# Substitutions in a nanobody against a DUF4333 protein

The target is the DUF4333 domain-containing protein of Leucobacter chromiiresistens.

Target sequence: MVGCSNSGPTEIKPADLETKVAALLKTEWKPEVTCPDAIKVEEGASTACSFVRNDGEAKDVKFPLDVVIVSVGDDGEPRFDVEIGYPDQG

Starting nanobody, numbered sequentially along the chain: QVQLVESGGGLVQPGGSLRLSCAASGFIFSLAIMNWYRQVPGQGLEWVTSIKSSGSTKYADSVKGRFTVSRDNPKSTVSLQMNSLKPEDTGVYYCMALDTGEYIDYHWGQGTQVTVSS

Co-folded model of the target and the binder:
């Protein structure tokens, strides 16, 4: 029986990225983050995400986020920076 | 404590102009992204335009070339010049601030009615 191959991810998949980005937003409410694409685990990699405030507000506005990996630590852990862009209907 | 107060709405004929103003207080205005939205009858809330702290602007396709947003940071005001108004522009116009100070949040004004009708 051949053993399982172990390989760490060279990218962060959308669902995991959404969780990491949500944790970086300093809000007193819970943001709902959407990241359609994965991001490579390498310095300078970037991807587009968005968030909404999903707590019953009558006005539902989507905010774009530019997510960038600014460094990768010795343990392979990426450090993210996020920038909030124009809140359009993109 | 945060206040956004819109003014300048009214009744205007098609092809006319209006200038909306939004007076802000209770947050660091110069760091905020300022935005205009509208609630058009029969449609949901629609983004109209944004202006970053840098002065960079973006417009919805439906208003490009007709509307101009501006900000006056010393006076903590954002303005919307609306030209060549159409009946489709009728709605309640809201000022919104994306406050990125200590905590990310957004604040809405109470709105000002714009009616374009002959």
């Amino acid at each position: 029986m051949v053993g399982c191959s172990n390989s760490g991810p060279t990218e962060i998949k959308p669902a995991d990225l959404e969780t990491k980005v949500a944790a970086l937003l300093k809000t007193e409410w819970k943001p709902e983050v959407t990241c359609p694409d994965a991001i490579k685990v390498e310095e300078g990699a970037s991807t587009a995400c968005s968030f909404v405030r999903n707590d019953g507000e009558a006005k539902d506005v989507k905010f774009p986020l530019d997510v960038v990996i600014v460094s990768v630590g010795d343990d392979g852990e990426p450090r993210f920076d996020v920038e909030i862009g124009y809140p359009d209907q993109g | 404590q945060v206040q956004l107060v819109e003014s300048g709405g009214g009744l205007v004929q098609p092809g006319g102009s209006l200038r909306l103003s939004c007076a802000a207080s209770g947050f660091i205005f110069s760091l905020a992204i300022m935005n205009w939205y509208r609630q058009v009858p029969g449609q949901g809330l629609e983004w109209v335009t944004s202006i970053k702290s840098s002065g960079s602007t973006k417009y919805a396709d439906s208003v490009k070339g007709r509307f101009t947003v501006s900000r006056d940071n010393p006076k903590s005001t954002v303005s919307l010049q609306m030209n060549s108004l159409k009946p489709e522009d009728t709605g309640v116009y809201y000022c919104m601030a994306l406050d990125t100070g200590e905590y990310i949040d957004y604040h809405w004004g109470q709105g000002t009615q714009v009616t374009v009708s002959s």

All structures and binding outcomes here are predictions from a modeled interface, not measurements.

1. Following Tyr106Arg, predicted binding is reduced, so the starting nanobody remains the working design. In the binder's CDR3, Tyr106 lies against the target's Arg53 and Phe63, whereas the mutant cannot be placed reliably on the target. A positive charge next to Arg53, in place of a ring that covered Phe63, is a plausible cause.

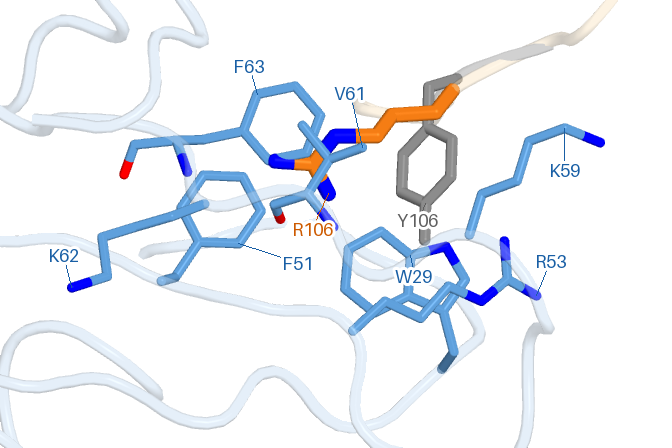
Tyr106Arg overlaid on the earlier pose near target Trp29, Arg53 and Phe63, with the old side chain gray, the new one orange and target residues blue. Here and below, any dashes link polar atoms that lie close in one sampled model; the description keeps to bonds found in a majority of the models.

2. For this binder, Thr57Phe with Thr100Leu is predicted to help binding, and both enter the working design. Position 57 in CDR2 makes a backbone hydrogen bond to the target's Tyr86 before and after, and position 100 in CDR3 only grazes the target's Ile84 either way. These contacts do not explain the gain, and neither substitution can be credited alone.

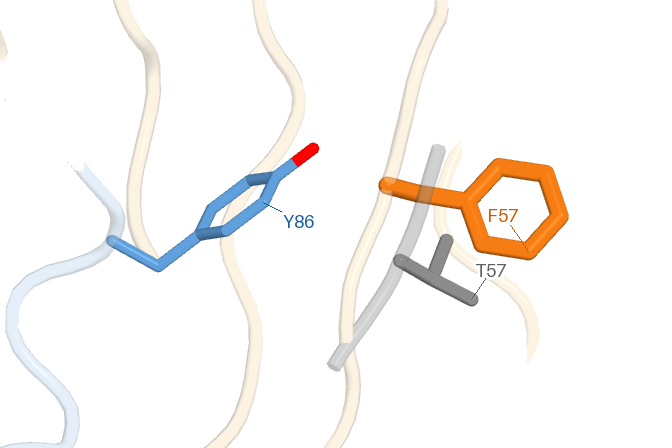
Thr57Phe beside target Tyr86.

3. According to the structural model, Ser50Pro greatly decreases binding. The binder's Ser50, in CDR2, sits against the target's Tyr86, and the mutant has no dependable bound structure. Proline removes a backbone NH and restricts the chain, so it may distort a close fit around that tyrosine.

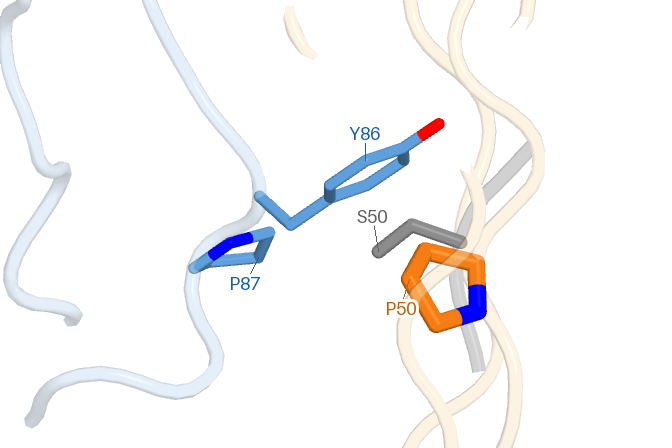
Ser50Pro overlaid on the earlier pose beside target Tyr86 and Pro87.

4. Leu98Phe is predicted to render the binder much less potent at binding. Leu98 in CDR3 meets two hydrophobic strand residues of the target, Phe63 and Ile84. Phenylalanine is also hydrophobic, yet its binding mode is uncertain. The site probably selects for size and shape, with a rigid ring fitting less well than leucine.

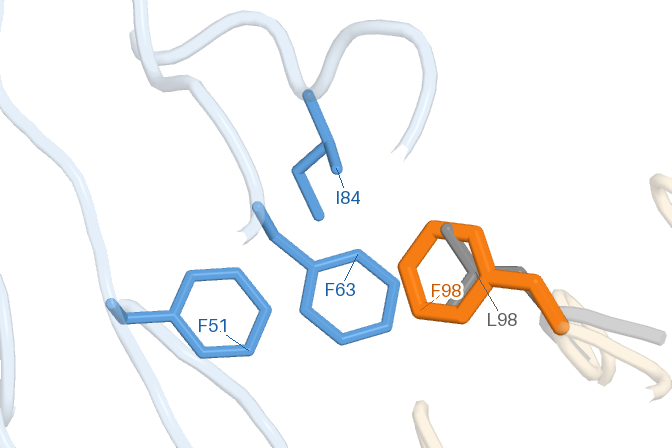
Leu98Phe among target Phe51, Phe63 and Ile84.

5. Asp105Trp is a large predicted step down from the working design. The binder's Asp105, in CDR3, hydrogen-bonds to the target's Trp29 and forms a salt bridge with its Arg53. The model finds no convincing placement for the mutant. Tryptophan is bulky and cannot form that salt bridge, which suggests that a small acid matters here.

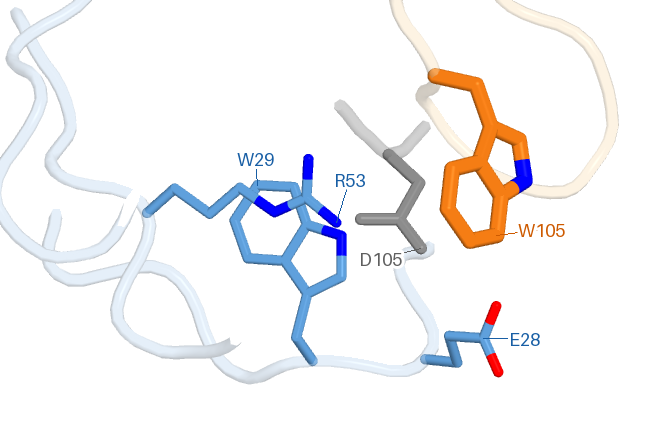
Asp105Trp near target Glu28, Trp29 and Arg53.

6. Following Ile33Glu and Met96Arg, predicted binding is sharply reduced. Ile33 in CDR1 brushes the target's Ile84, and Met96 in CDR3 rests on the target's Phe63. The mutant's position is unresolved. Both substitutions bring charge to a nonpolar surface, where shedding water is costly, and either could be responsible.

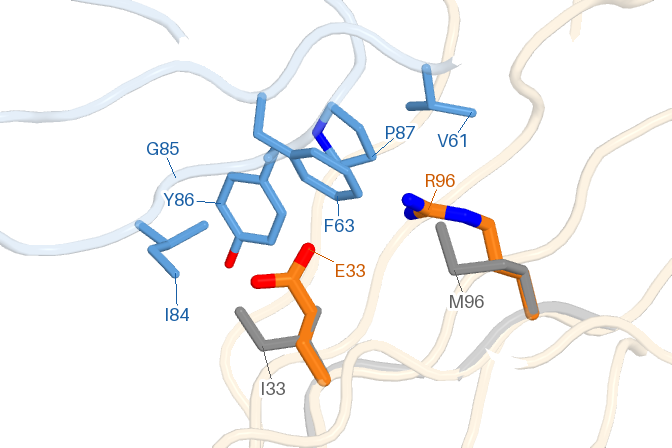
Ile33Glu and Met96Arg overlaid on the earlier pose near target Phe63, Ile84 and Pro87.

7. For this binder, Ser56Arg, Ile104Pro and Tyr106Leu together are expected to hinder binding severely. Ser56 in CDR2 makes a backbone hydrogen bond to the target's Tyr86, while Tyr106 now contacts the target's Trp29 as well as Arg53 and Phe63. Ile104 in CDR3 touches the target's Leu25, Thr27 and Ile84 and pairs backbone to backbone with its Lys26. No trustworthy complex emerges. Proline could disrupt that pairing, but its effect is not isolated.

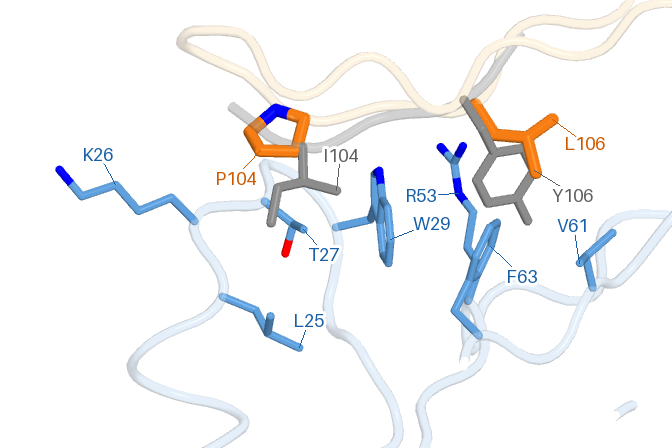
Ile104Pro and Tyr106Leu overlaid on the earlier pose near target Lys26, Trp29, Arg53 and Phe63.

8. According to the model, Lys52Phe, Phe57Met and Tyr103Thr decrease binding greatly, leaving the docking uncertain. In the working design, Lys52 of CDR2 forms a salt bridge with the target's Glu83 and leans on its Tyr86. Tyr103 of CDR3 covers the target's Lys26, Thr27 and Glu28. Losing the charge pair or the broad ring could each be costly. Methionine could in principle keep the backbone bond that position 57 makes to target Tyr86.

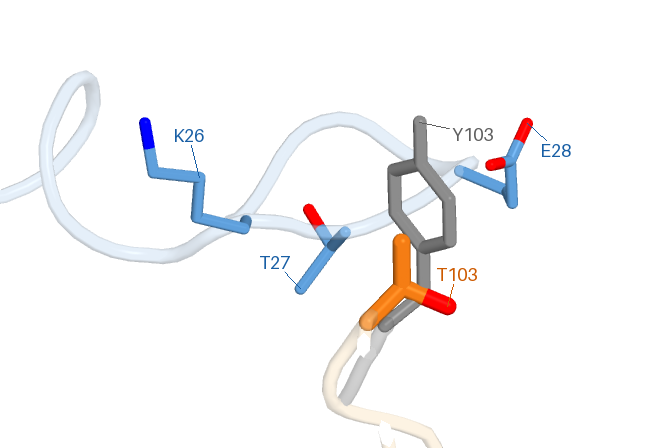
Tyr103Thr beside target Lys26, Thr27 and Glu28.

9. Ser50Asn with Lys58Arg is predicted to make the binder far less potent at binding. Both CDR2 positions contact the target's Tyr86, and Lys58 also forms a salt bridge with the target's Asp88. Although arginine keeps the charge, the mutant has no well-defined placement. Both new side chains are larger, so crowding around that tyrosine is one possible explanation.

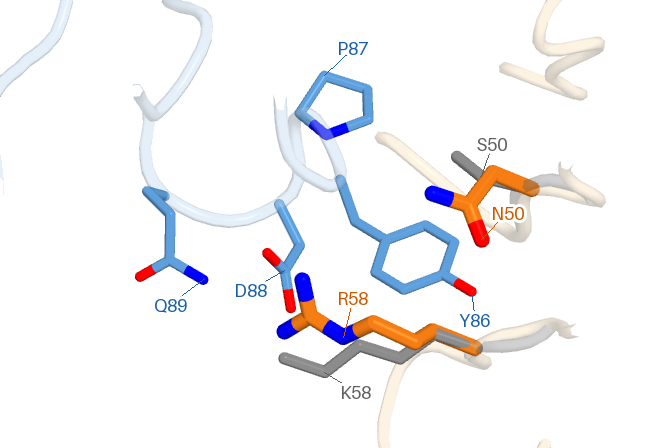
Ser50Asn and Lys58Arg overlaid on the earlier pose near target Tyr86, Pro87 and Asp88.

10. Asn35Gly with Asp105Lys falls far below the working design in predicted binding, and the modeled complex is unreliable. Asn35 in CDR1 has only a glancing contact with the target's Pro87. Lysine at 105 replaces the acidic partner of the target's Arg53 with a like charge. Given mutant 5, that reversal is the likelier cause, though glycine may also loosen the binder's fold.

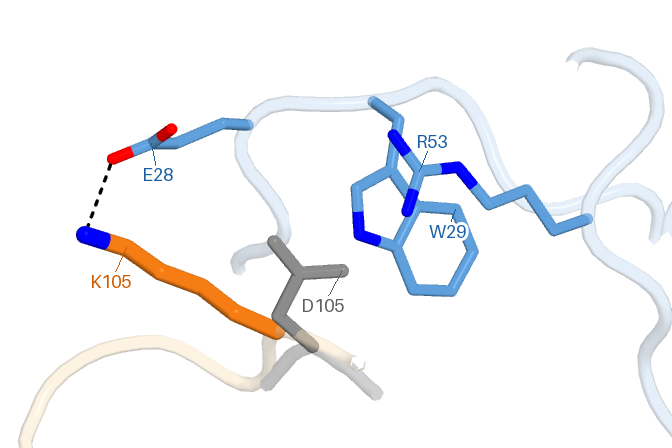
Asp105Lys near target Glu28, Trp29 and Arg53.

11. Following Phe57Leu, Ile104Met and Tyr106Lys, computed binding is greatly reduced, with no clear bound arrangement. The binder's backbone bonds from 57 to target Tyr86 and from 104 to target Lys26 remain chemically possible. Lysine at 106, however, would put a positive charge by the target's Arg53, as in mutant 1. It is a reasonable suspect, but the other substitutions may contribute.

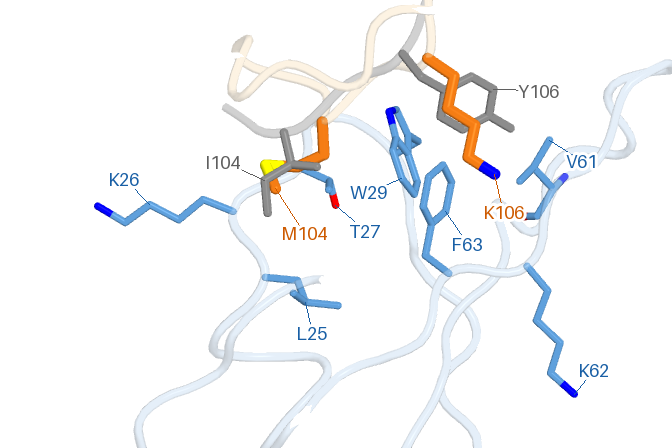
Ile104Met and Tyr106Lys overlaid on the earlier pose near target Leu25, Lys26, Trp29 and Phe63.

12. For this binder, Ile33Asn is predicted to hinder binding badly. The binder's Ile33 only skims the target's Ile84, yet the mutant cannot be docked with any certainty. So light a contact hardly explains so large a loss. Together with mutant 6, it suggests that position 33 needs a nonpolar side chain, either for the interface or to support nearby binder loops.

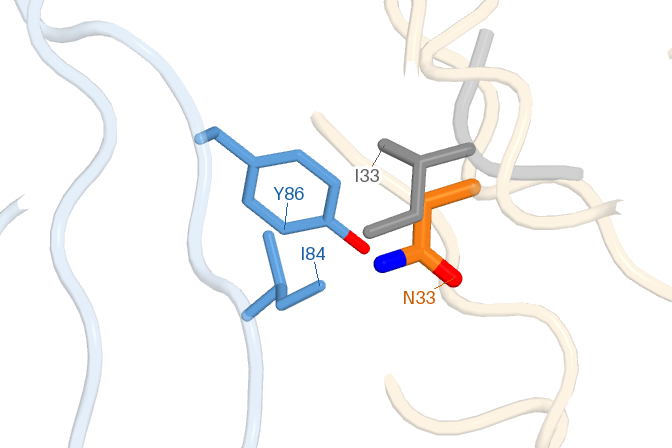
Ile33Asn near target Ile84 and Tyr86.

13. According to the model, Leu98Val with Tyr106Asp decreases binding greatly, and the mutant's placement is doubtful. Valine shortens the binder's reach toward the target's Phe63 and Ile84. Aspartate might pair with the target's Arg53, but it gives up the ring that lay against the target's Trp29 and Phe63. Lost hydrophobic contact at either position could account for the result.

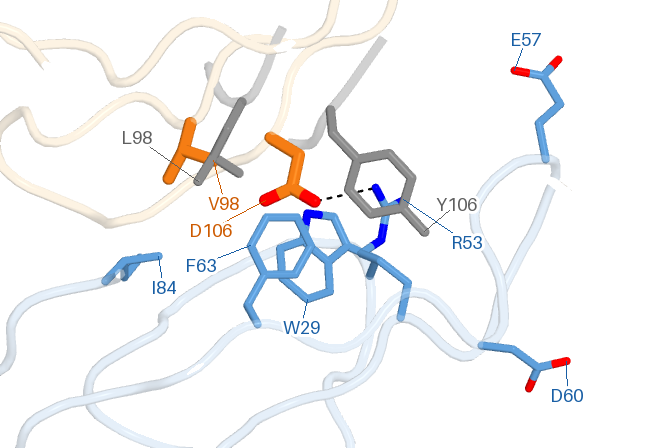
Leu98Val and Tyr106Asp near target Trp29, Arg53, Phe63 and Ile84.

14. Phe57Ala with Tyr106Ile leaves the binder about as potent as before in predicted binding, and the working design is kept. Ala57 loses the backbone hydrogen bond and only brushes the target's Tyr86. Ile106 retains the contacts with the target's Trp29, Arg53 and Phe63. Neither ring appears indispensable, although a loss at one position could be hiding a gain at the other.

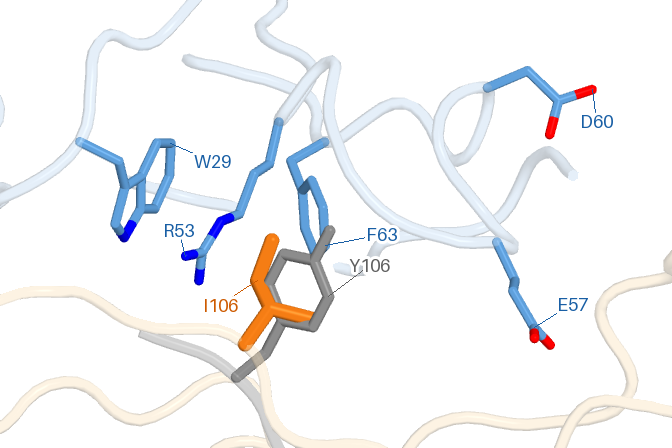
Tyr106Ile near target Trp29, Arg53 and Phe63.

15. Tyr106Phe is a predicted improvement on the working design and is carried forward. The binder's Phe106 keeps the contacts with the target's Trp29, Arg53 and Phe63 and adds its Phe51 and Val61. The only chemical change is removal of a hydroxyl, which probably lets the ring settle further into this largely hydrophobic patch.

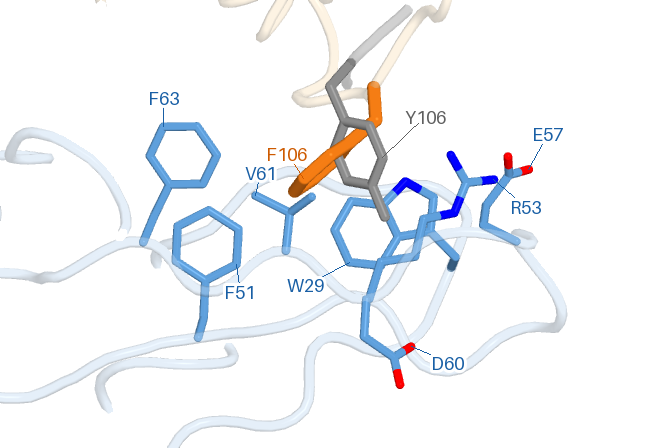
Tyr106Phe among target Trp29, Phe51, Arg53, Val61 and Phe63.

16. Following Ile104Val and Phe106Tyr, predicted binding is reduced. Val104 keeps its backbone pairing with the target's Lys26 and its contact with Thr27. It gains the target's Ile84 but loses Leu25 and a backbone hydrogen bond that Ile104 now makes to Trp29. Tyr106 loses the target's Trp29, Phe51 and Val61, although the binder's Asp105 gains contact with Trp29. Mutant 15 implicates the restored hydroxyl, while valine's share is unknown.

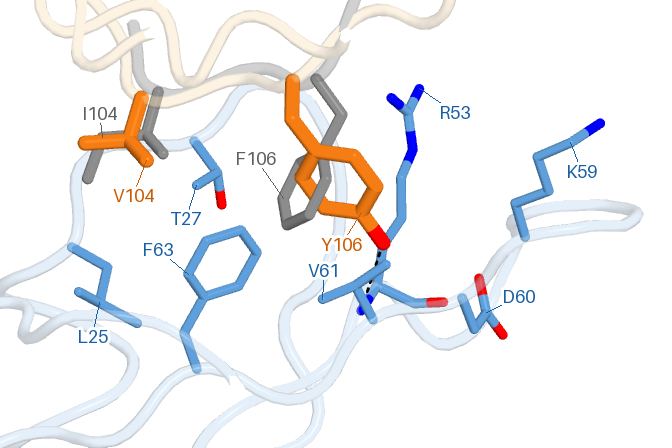
Ile104Val and Phe106Tyr near target Leu25, Thr27, Arg53 and Phe63.

17. For this binder, Met96Trp is expected to hinder binding severely. The binder's Trp96 still meets the target's Phe63 and also reaches its Ala58, but the binder's Phe106 and framework Trp108 both lose the target's Val61. The large indole appears to displace its neighbors, so a contact gained locally comes at a cost elsewhere.

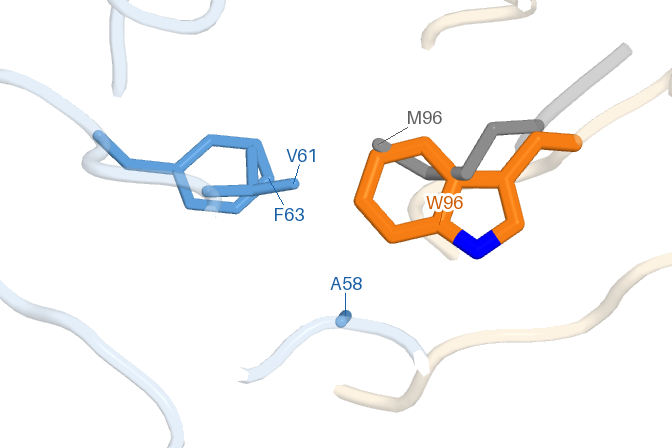
Met96Trp near target Ala58, Val61 and Phe63.

18. According to the model, Ile33Phe, Ser56Asn and Phe106His together increase binding, and all three are kept. Where Ile33 met only the target's Ile84, Phe33 spans its Phe63, Ile84, Gly85, Tyr86 and Pro87. Asn56 loses the backbone bond to target Tyr86 and only grazes it. His106 retains the target's Trp29 and Arg53 but gives up Phe51, Val61 and Phe63. The binder also loses the contact between Ile104 and target Thr27 and the hydrogen bond between Asp105 and target Trp29. The broad reach of Phe33 may outweigh these losses, but no mutant tests it alone.

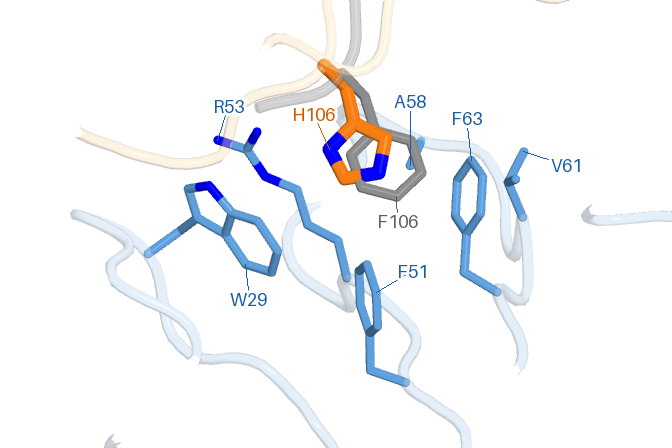
Phe106His near target Trp29, Phe51, Arg53 and Phe63.

Mutant 18 is the best design overall, with a confidently modeled interface and far better predicted binding than the start. Relative to the starting nanobody, it carries Ile33Phe, Ser56Asn, Thr57Phe, Thr100Leu and Tyr106His.

Final sequence: QVQLVESGGGLVQPGGSLRLSCAASGFIFSLAFMNWYRQVPGQGLEWVTSIKSSGNFKYADSVKGRFTVSRDNPKSTVSLQMNSLKPEDTGVYYCMALDLGEYIDHHWGQGTQVTVSS

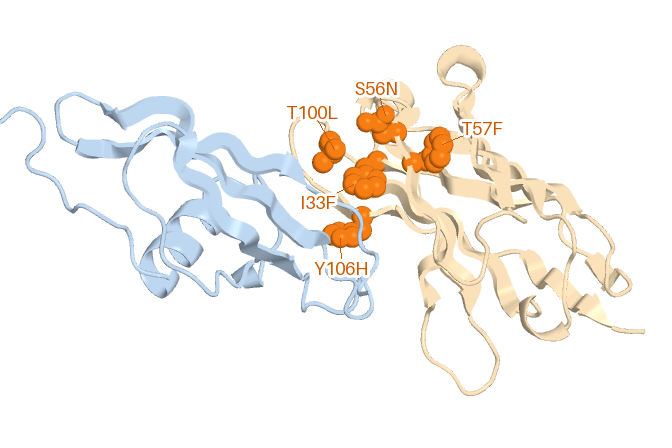
The final complex, with the target pale blue, the binder pale orange and side chains that differ from the start as orange spheres.

The predictions favor a binder that covers the target's Phe63 and Ile84 with well-fitted nonpolar side chains: methionine at 96, leucine at 98 and a hydrophobic residue at 33, phenylalanine in the best design. At binder position 106, phenylalanine is preferred to tyrosine, while isoleucine and histidine are accommodated in combination with other substitutions.

Around this center, the favored design pairs binder Asp105 with target Arg53, Lys52 with Glu83, and Lys58 with Asp88. Of these, only Asp105 is tested alone. The binder's Ile104 and Tyr103 hold the target loop from Leu25 to Trp29 through backbone hydrogen bonds and side-chain contact, and its small Ser50 fits against target Tyr86. Framework residues Tyr37, Leu45, Trp47 and Trp108, never varied, add nonpolar contact with the target's Lys59, Val61, Pro87 and Asp88.

On the binder, the predictions argue against large rings at 96 and 98, polar residues at 33, proline at 50, loss of the acid at 105 and positive charge at 106. Proline at 104 and charge at 96 also look unfavorable, though each appears only alongside other substitutions.